# Design review: a minibinder against a bacterial DUF1854 domain-containing protein

This site on a bacterial DUF1854 domain-containing protein asks a binder to cover nonpolar side chains while satisfying the charges and backbone groups beside them. Its strands mix valine, leucine and methionine with acidic and basic residues, and an adjoining loop offers both greasy surface and hydrogen-bond partners.

Target sequence: MMVMSESDAAQGNGKPAKKHAVTPITVTHPENVDLASVRLFREPAWTLRLTIDGDRSYTRVKIVRAAPLSHPQRYVCFLDAKDEEICMFPDLKQVDEQMLQIIEEELDRRYLTSTIERVDTVRNEFGASYWEVTTNRGEREFVVQNAAENAQWLGEHRLLLVDVDGNRFEIPDLNRLDSKSLGLVEMVL

Starting binder, 63 residues: MNYEEFIKLLKKFFKKYGIKFDPNSKKYKKLLKEFFKDFLIFGKGNYYFYFKIYLLYIKKVLK

A model of the two together, with the target as the first chain:
């Protein structure tokens, strides 16, 4: 049985004066949304929209993961403009290729992280480290404060850094760094 | 913020939604430490948003 829930779609539908265009509006509770009924599309190119077939549409949608670092392949959540749940799925195994591409593009943008390819210099001063690195997105200079929070290990060899401005940097595998870079990382951490 | 402070804030947030959990149980301990690492990398500056996402995960997965 469909559960009627208050819809937040009105603010993002692009036609706020009209909610009942084709069929009576029925609101499916988030836990009952069928992934096969979900359609994602960009129209125009910079606006992500979502339609639940026979239910409702959203004109501004966010896509997030619950654990993007630890479990990057699990639990995709779709949120409306007010950050309320539209639906959430444990995996994307049943998602068609077109929809999967949109989802992956949005997740890549939201969780953007620069990959450190070489550490050129690093120095420590009273709880802050000052980095100069070469990344897949060019050369970067940044400051990491409070390493307990902003330098996180995933396993023994993967390092994530957050700078004072919130920019994210990753060393995917310390063992693949050149010896100078590895020595510099080990010196400050 | 350390892990203990994170758990205190998360418990306070979940209490508003009527959800209680034992952070030291086998069911939750590993998951919460994983959430904490994700939170430190992606969630600082917007803890309300990420705590809401963690609430949704727990409701859906760990019923």
């Amino acid at each position: 049985m469909m559960v009627m829930s208050e819809s937040d779609a009105a603010q993002g539908n692009g036609k706020p004066a009209k909610k009942h265009a084709v069929t009576p509006i029925t609101v499916t509770h988030p836990e009952n949304v069928d992934l096969a009924s979900v359609r994602l599309f960009r129209e125009p190119a910079w606006t992500l929209r979502l339609t639940i077939d026979g239910d409702r549409s959203y004109t501004r949608v966010k896509i997030v993961r619950a654990a993007p670092l630890s479990h990057p392949q699990r639990y995709v959540c779709f949120l409306d403009a007010k950050d309320e749940e539209i639906c959430m799925f444990p995996d994307l195994k049943q998602v068609d290729e077109q929809m999967l591409q949109i989802i992956e593009e949005e997740l890549d943008r939201r969780y953007l992280t620069s990959t450190i390819e070489r550490v050129d210099t690093v120095r420590n001063e009273f709880g802050a480290s000052y980095w100069e690195v070469t990344t897949n997105r060019g050369e970067r200079e940044f400051v990491v404060q409070n390493a307990a929070e902003n330098a996180q290990w995933l396993g023994e060899h993967r390092l994530l850094l957050v700078d004072v401005d919130g920019n994210r940097f990753e060393i995917p595998d310390l063992n693949r760094l050149d010896s100078k870079s590895l020595g510099l990382v080990e010196m400050v951490l | 913020m350390n892990y203990e402070e994170f758990i205190k804030l998360l418990k306070k947030f979940f209490k508003k939604y009527g959800i209680k959990f034992d952070p030291n149980s086998k069911k939750y301990k590993k998951l919460l430490k994983e959430f904490f690492k994700d939170f430190l990398i992606f969630g600082k500056g917007n803890y309300y948003f990420y705590f809401k996402i963690y609430l949704l995960y727990i409701k859906k997965v760990l019923k």

Every structure and outcome here reflects a computer model's view of the interface, and none was measured in a lab. Each step made one or more swaps in the template, meaning the best binder up to that point.

## Helices 2 and 3 across the target's strands

Step 1 made Y57→H in binder helix 3, where the tyrosine lay against target A66, Y75 and M88. The call was that predicted binding went down. The variant could not be placed reliably on the target, perhaps because the smaller, more polar ring covered this nonpolar patch poorly.

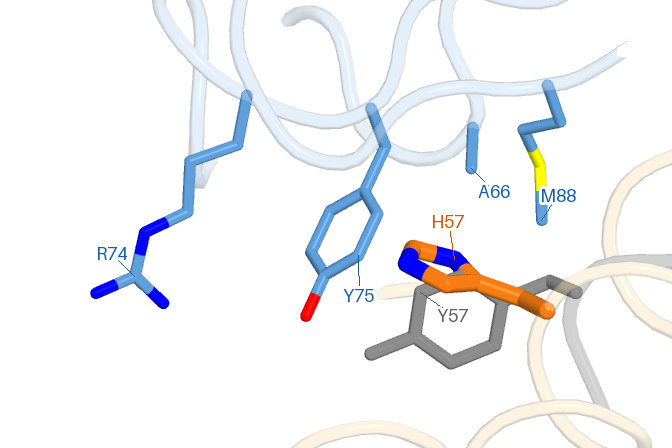
Y57→H near target A66, Y75 and M88, with the old side chain gray, the new one orange and target residues blue. Here and below, any dashes link polar atoms that lie close in one sampled model; a bond that most other predictions lack is treated as absent in the text.

Step 2 combined D38→Y/K52→R/L56→R/Y57→V. In helix 2, D38 touched the target's A67–L69 loop segment and hydrogen-bonded to L69 and S70. In helix 3, K52 formed a salt bridge with target E84, L56 touched target E85, and Y57 covered its patch. The variant likely ranked far below the template as a binder. No dependable pose emerged, so the contacts could not identify a culprit.

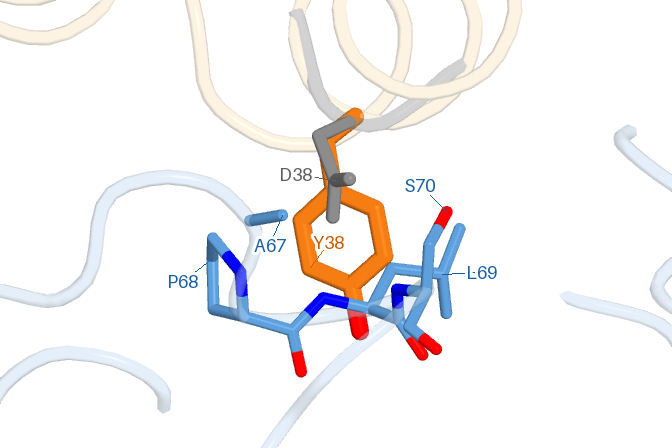
D38→Y, with the variant laid onto the template's pose, beside target A67, P68, L69 and S70.

Step 3 tried D38→Y/F42→L/K52→R/Y57→V, repeating three of those swaps and changing helix 2's F42, which nestled against target P68, L69, Y111 and R168. Its modelled affinity was far lower than the template's. Placement was again uncertain. The shared swaps may explain both losses, leaving the effect of F42→L unknown.

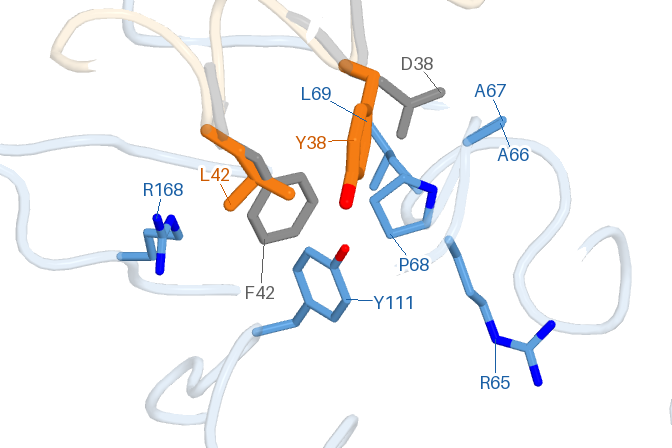
D38→Y/F42→L, with the variant laid onto the template's pose, near target P68, L69, Y111 and R168.

Step 4 made L40→Q/I41→V/L56→A/Y57→R, changing two helix 2 residues along with L56 and Y57. L40 had touched target E149 and Q152, while I41 met target Q152, L160 and V162 and hydrogen-bonded through its backbone to R168. Relative to the template, predicted binding deteriorated. Q40 held no lasting contact and V41 shifted to target L69, although A56 and R57 kept their predecessors' partners. Binder M1, K37 and F42 also lost contacts, suggesting a wider loosening attributable to no single swap.

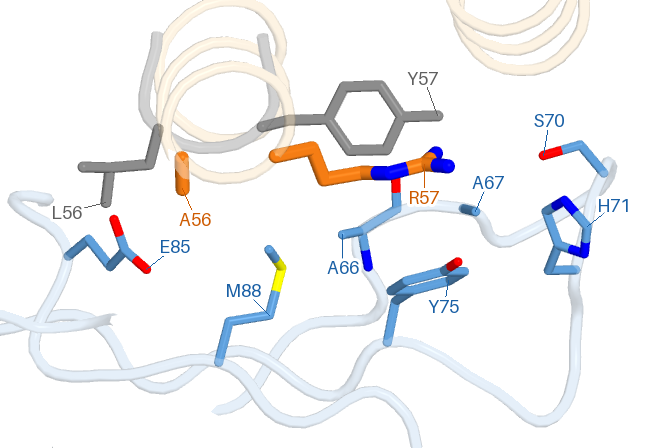
Y57→R/L56→A beside target A66, Y75, E85 and M88.

Step 5 made F49→H in helix 3, where the phenyl ring rested on target V64, L79 and D83. The computed call was roughly flat binding, and the template stayed. Histidine gave up V64 and L79 but hydrogen-bonded to D83, so a polar gain may have offset lost packing.

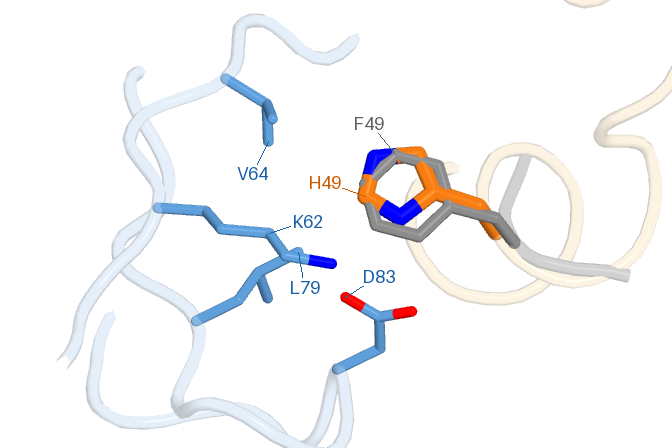
F49→H among target K62, V64, L79 and D83.

Step 6 combined F35→Y/K37→N/I41→S/Y57→L. In helix 2, F35 only grazed target A66 and A67, and K37 hydrogen-bonded to the backbone of target W153; I41 and Y57 had the partners described above. This binder was predicted to rank far below the template. It had no credible bound arrangement. Reduced nonpolar surface at binder positions 41 and 57 was a plausible but unisolated cause.

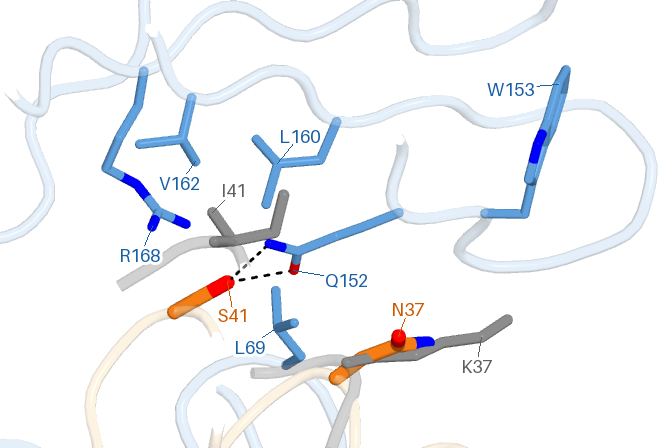
I41→S/K37→N near target Q152, W153, L160 and V162.

## The target's A67–S70 loop and its surroundings

Step 7 made D38→E in the still unchanged starting binder. The aspartate had lain along target A67, P68 and L69, hydrogen-bonding to the L69 and S70 backbone and the S70 side chain. Modelled affinity was far higher, and this variant became the template. Glutamate kept the packing and backbone bonds, though not the side-chain bond. Meanwhile, binder F49 reached target K62, and binder K52 reached target D83 and the K82 backbone. The extra methylene may have let the carboxylate hold the loop's amides while helix 3 seated better.

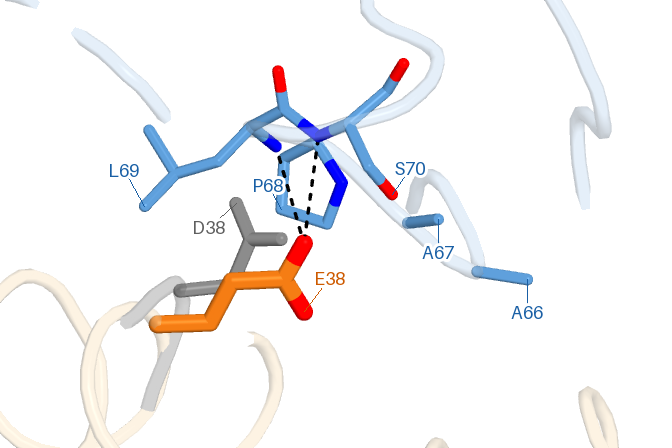
D38→E against target A67, P68, L69 and S70.

Step 8 tested I41→V alone, the isoleucine now touching target L69, Q152, L160 and R168. Predicted binding persisted essentially unchanged, and the swap was not kept. Valine traded target L160 for V162, suggesting that either branched side chain suited this spot.

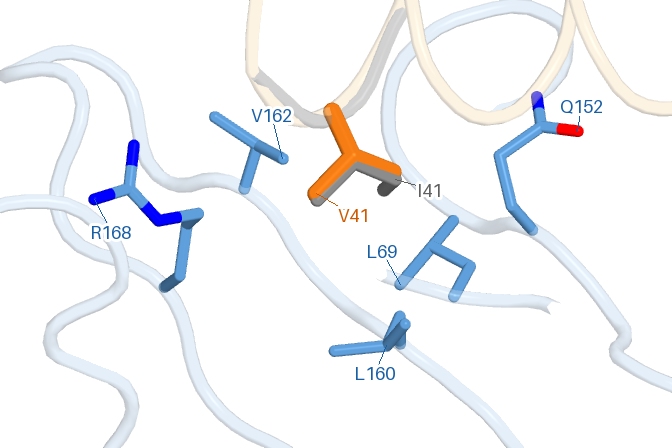
I41→V near target L69, Q152, L160, V162 and R168.

## The flanks around target D83, E85 and E149

Step 9 made F49→W, where phenylalanine contacted target K62, V64, L79 and D83. The call was that predicted binding fell sharply. Tryptophan kept all but K62, while binder K52 lost its contacts with target K82 and D83, and binder K60 lost a salt bridge to target E31. The bulkier ring may have displaced helix 3.

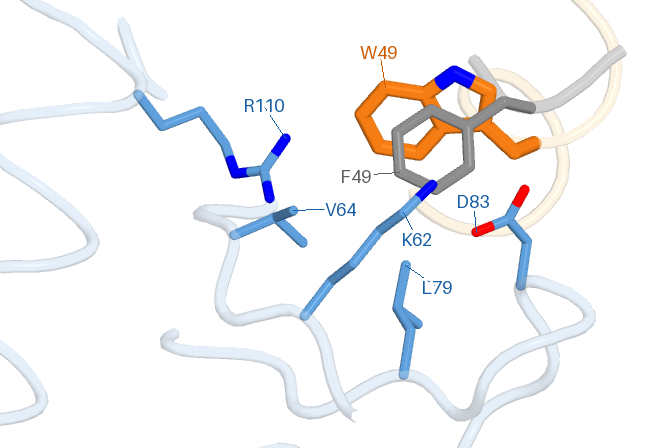
F49→W among target K62, V64, L79 and D83.

Step 10 made M1→K at the binder's N-terminus, whose backbone hydrogen-bonded to target E149. The variant likely ranked below the template in computed binding. K1 found no stable partner, binder K37 lost target W153, and binder L40 lost target E149, despite some gains along helix 3. Why a lysine disturbed this acidic edge was unclear from the contacts.

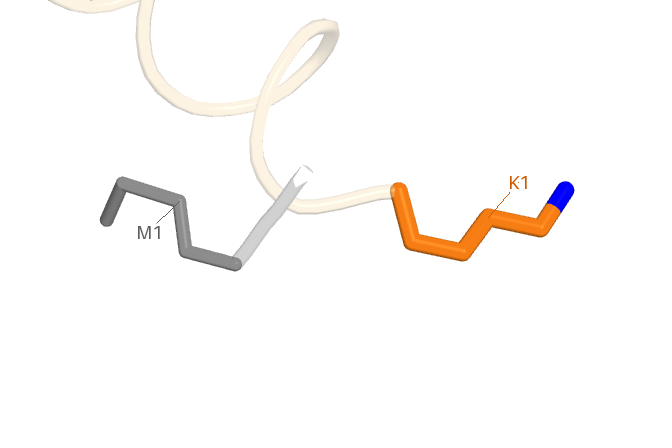
M1→K, with the old binder laid onto the new pose and no target residue close enough to draw.

Step 11 made L56→I in helix 3, where leucine leaned on target E85. The variant's expected affinity was higher, and it became the template. Isoleucine retained E85 and added target M88, although binder L40 and I41 shed some packing. Branching nearer the backbone may have presented nonpolar surface better to these strands.

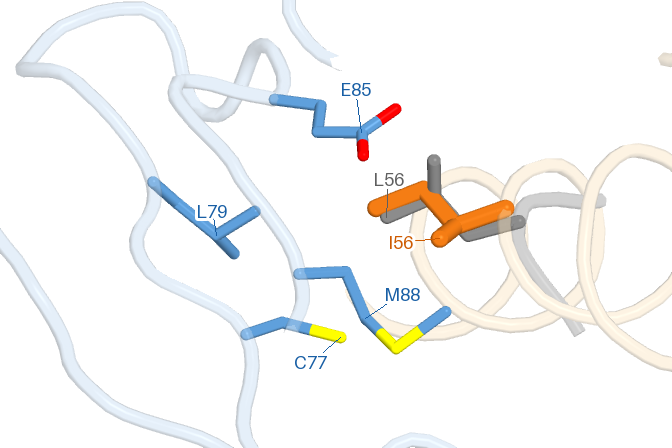
L56→I beside target C77, L79, E85 and M88.

## The binder's outer positions and contact helices

Step 12 made K11→E in helix 1, at a residue with no persistent target contact. Relative to the template, predicted binding held about level, and the swap was left behind. Glutamate also found no partner, which probably explained why reversing the charge mattered little.

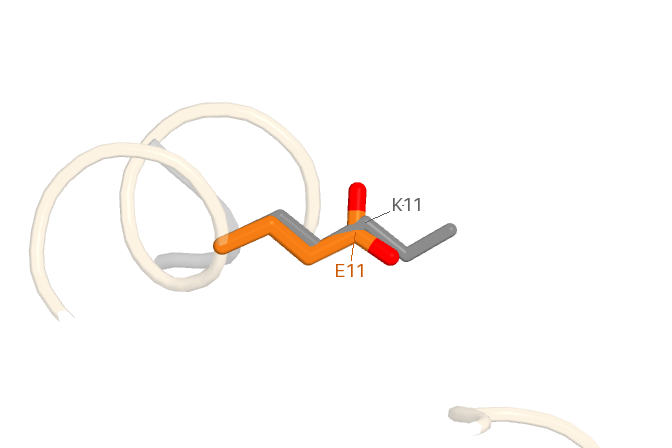
K11→E, with no target residue near enough to draw.

Step 13 combined I19→V/I41→V/F49→L/K60→Y. I19 lay in a binder loop off the interface, and I41 now touched target Q152. F49 met target K62, V64, L79, D83 and R110, while helix 3's K60 touched target E31 and M88 and paired with E85. The call was that predicted binding went up, and all four swaps entered the template.

V19 remained unengaged, V41 reached target L69, Q152 and R168, and L49 kept only target K62 and D83. Y60 hydrogen-bonded to target E85 while resting on M88, and binder E38 gained a bond to the target S70 side chain. Tyrosine's polar tip and aromatic face may have suited that mixed surface, but no swap could be credited alone.

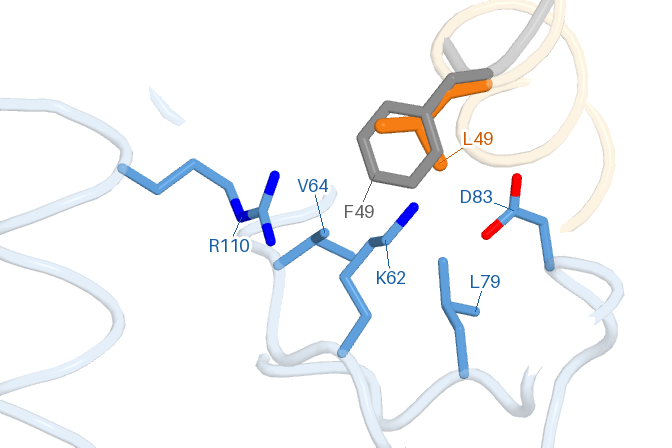
F49→L near target K62, V64, L79, D83 and R110.

Step 14 made P23→V at a binder loop position with no regular target partner. The variant was predicted to rank alongside the template and was not adopted. Valine made no lasting contact either, so the interface probably felt little of the change.

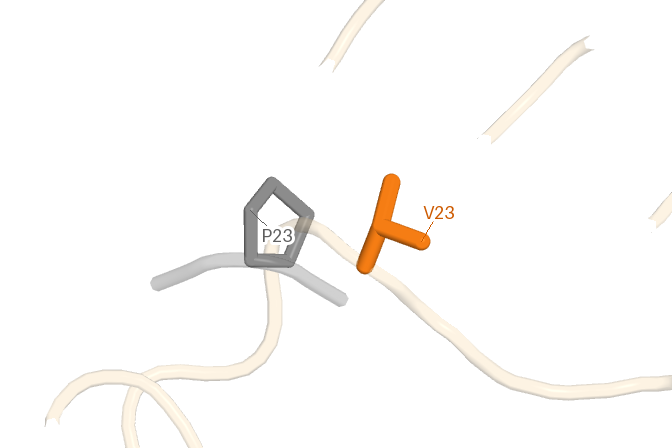
P23→V, with no target residue within drawing distance.

Step 15 made E34→R in helix 2, where glutamate by now only brushed target S70. Computed affinity was lower than the template's, so E34 stayed. Arginine touched and hydrogen-bonded to S70, and binder Y60 gained target E31, but binder Y57 lost target Y75. The added contacts may have cost more valuable aromatic packing.

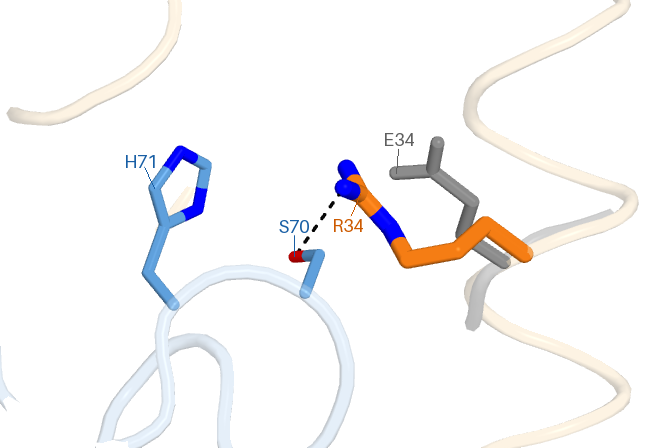
E34→R beside target S70 and H71.

## The whole interface

The best design came from step 13 and carried I19→V/D38→E/I41→V/F49→L/L56→I/K60→Y. It was predicted to bind far better than the start, with a confidently modelled interface.

Final sequence: MNYEEFIKLLKKFFKKYGVKFDPNSKKYKKLLKEFFKEFLVFGKGNYYLYFKIYLIYIKYVLK

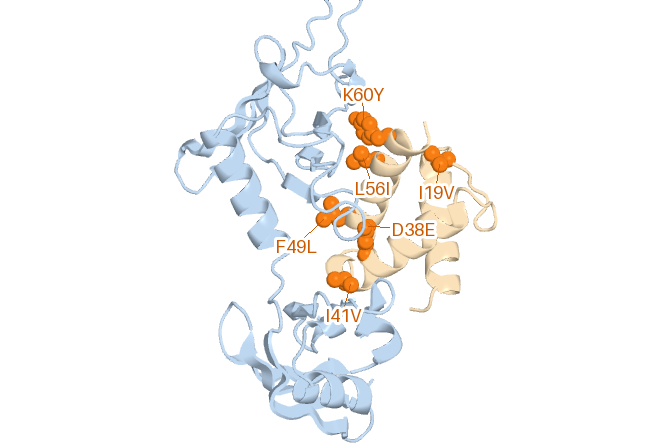
The final complex, with the target pale blue, the binder pale orange and side chains that differ from the start as orange spheres.

On binder helix 2, the predictions favored glutamate at 38 to hold the backbone of target L69 and S70. Beside it, position 41 accepted isoleucine or valine, and F42 covered target P68, L69, Y111 and R168. Binder M1, K37 and K44 supplied hydrogen bonds to target E149, W153 and N150, respectively.

On helix 3, they favored isoleucine at 56 and tyrosine at 57, the latter against target A66 and Y75. Position 49 tolerated phenylalanine or histidine, and leucine within a combination. Binder K52, K59 and Y60 met target E84 and E85 with positive charge or a hydroxyl, though none was tested alone.

The predictions argued against tryptophan at binder position 49, lysine at 1, arginine at 34 and histidine at 57. Other replacements of Y57, tyrosine at 38 and serine at 41 appeared only in losing combinations, which made them suspect without isolating their cost.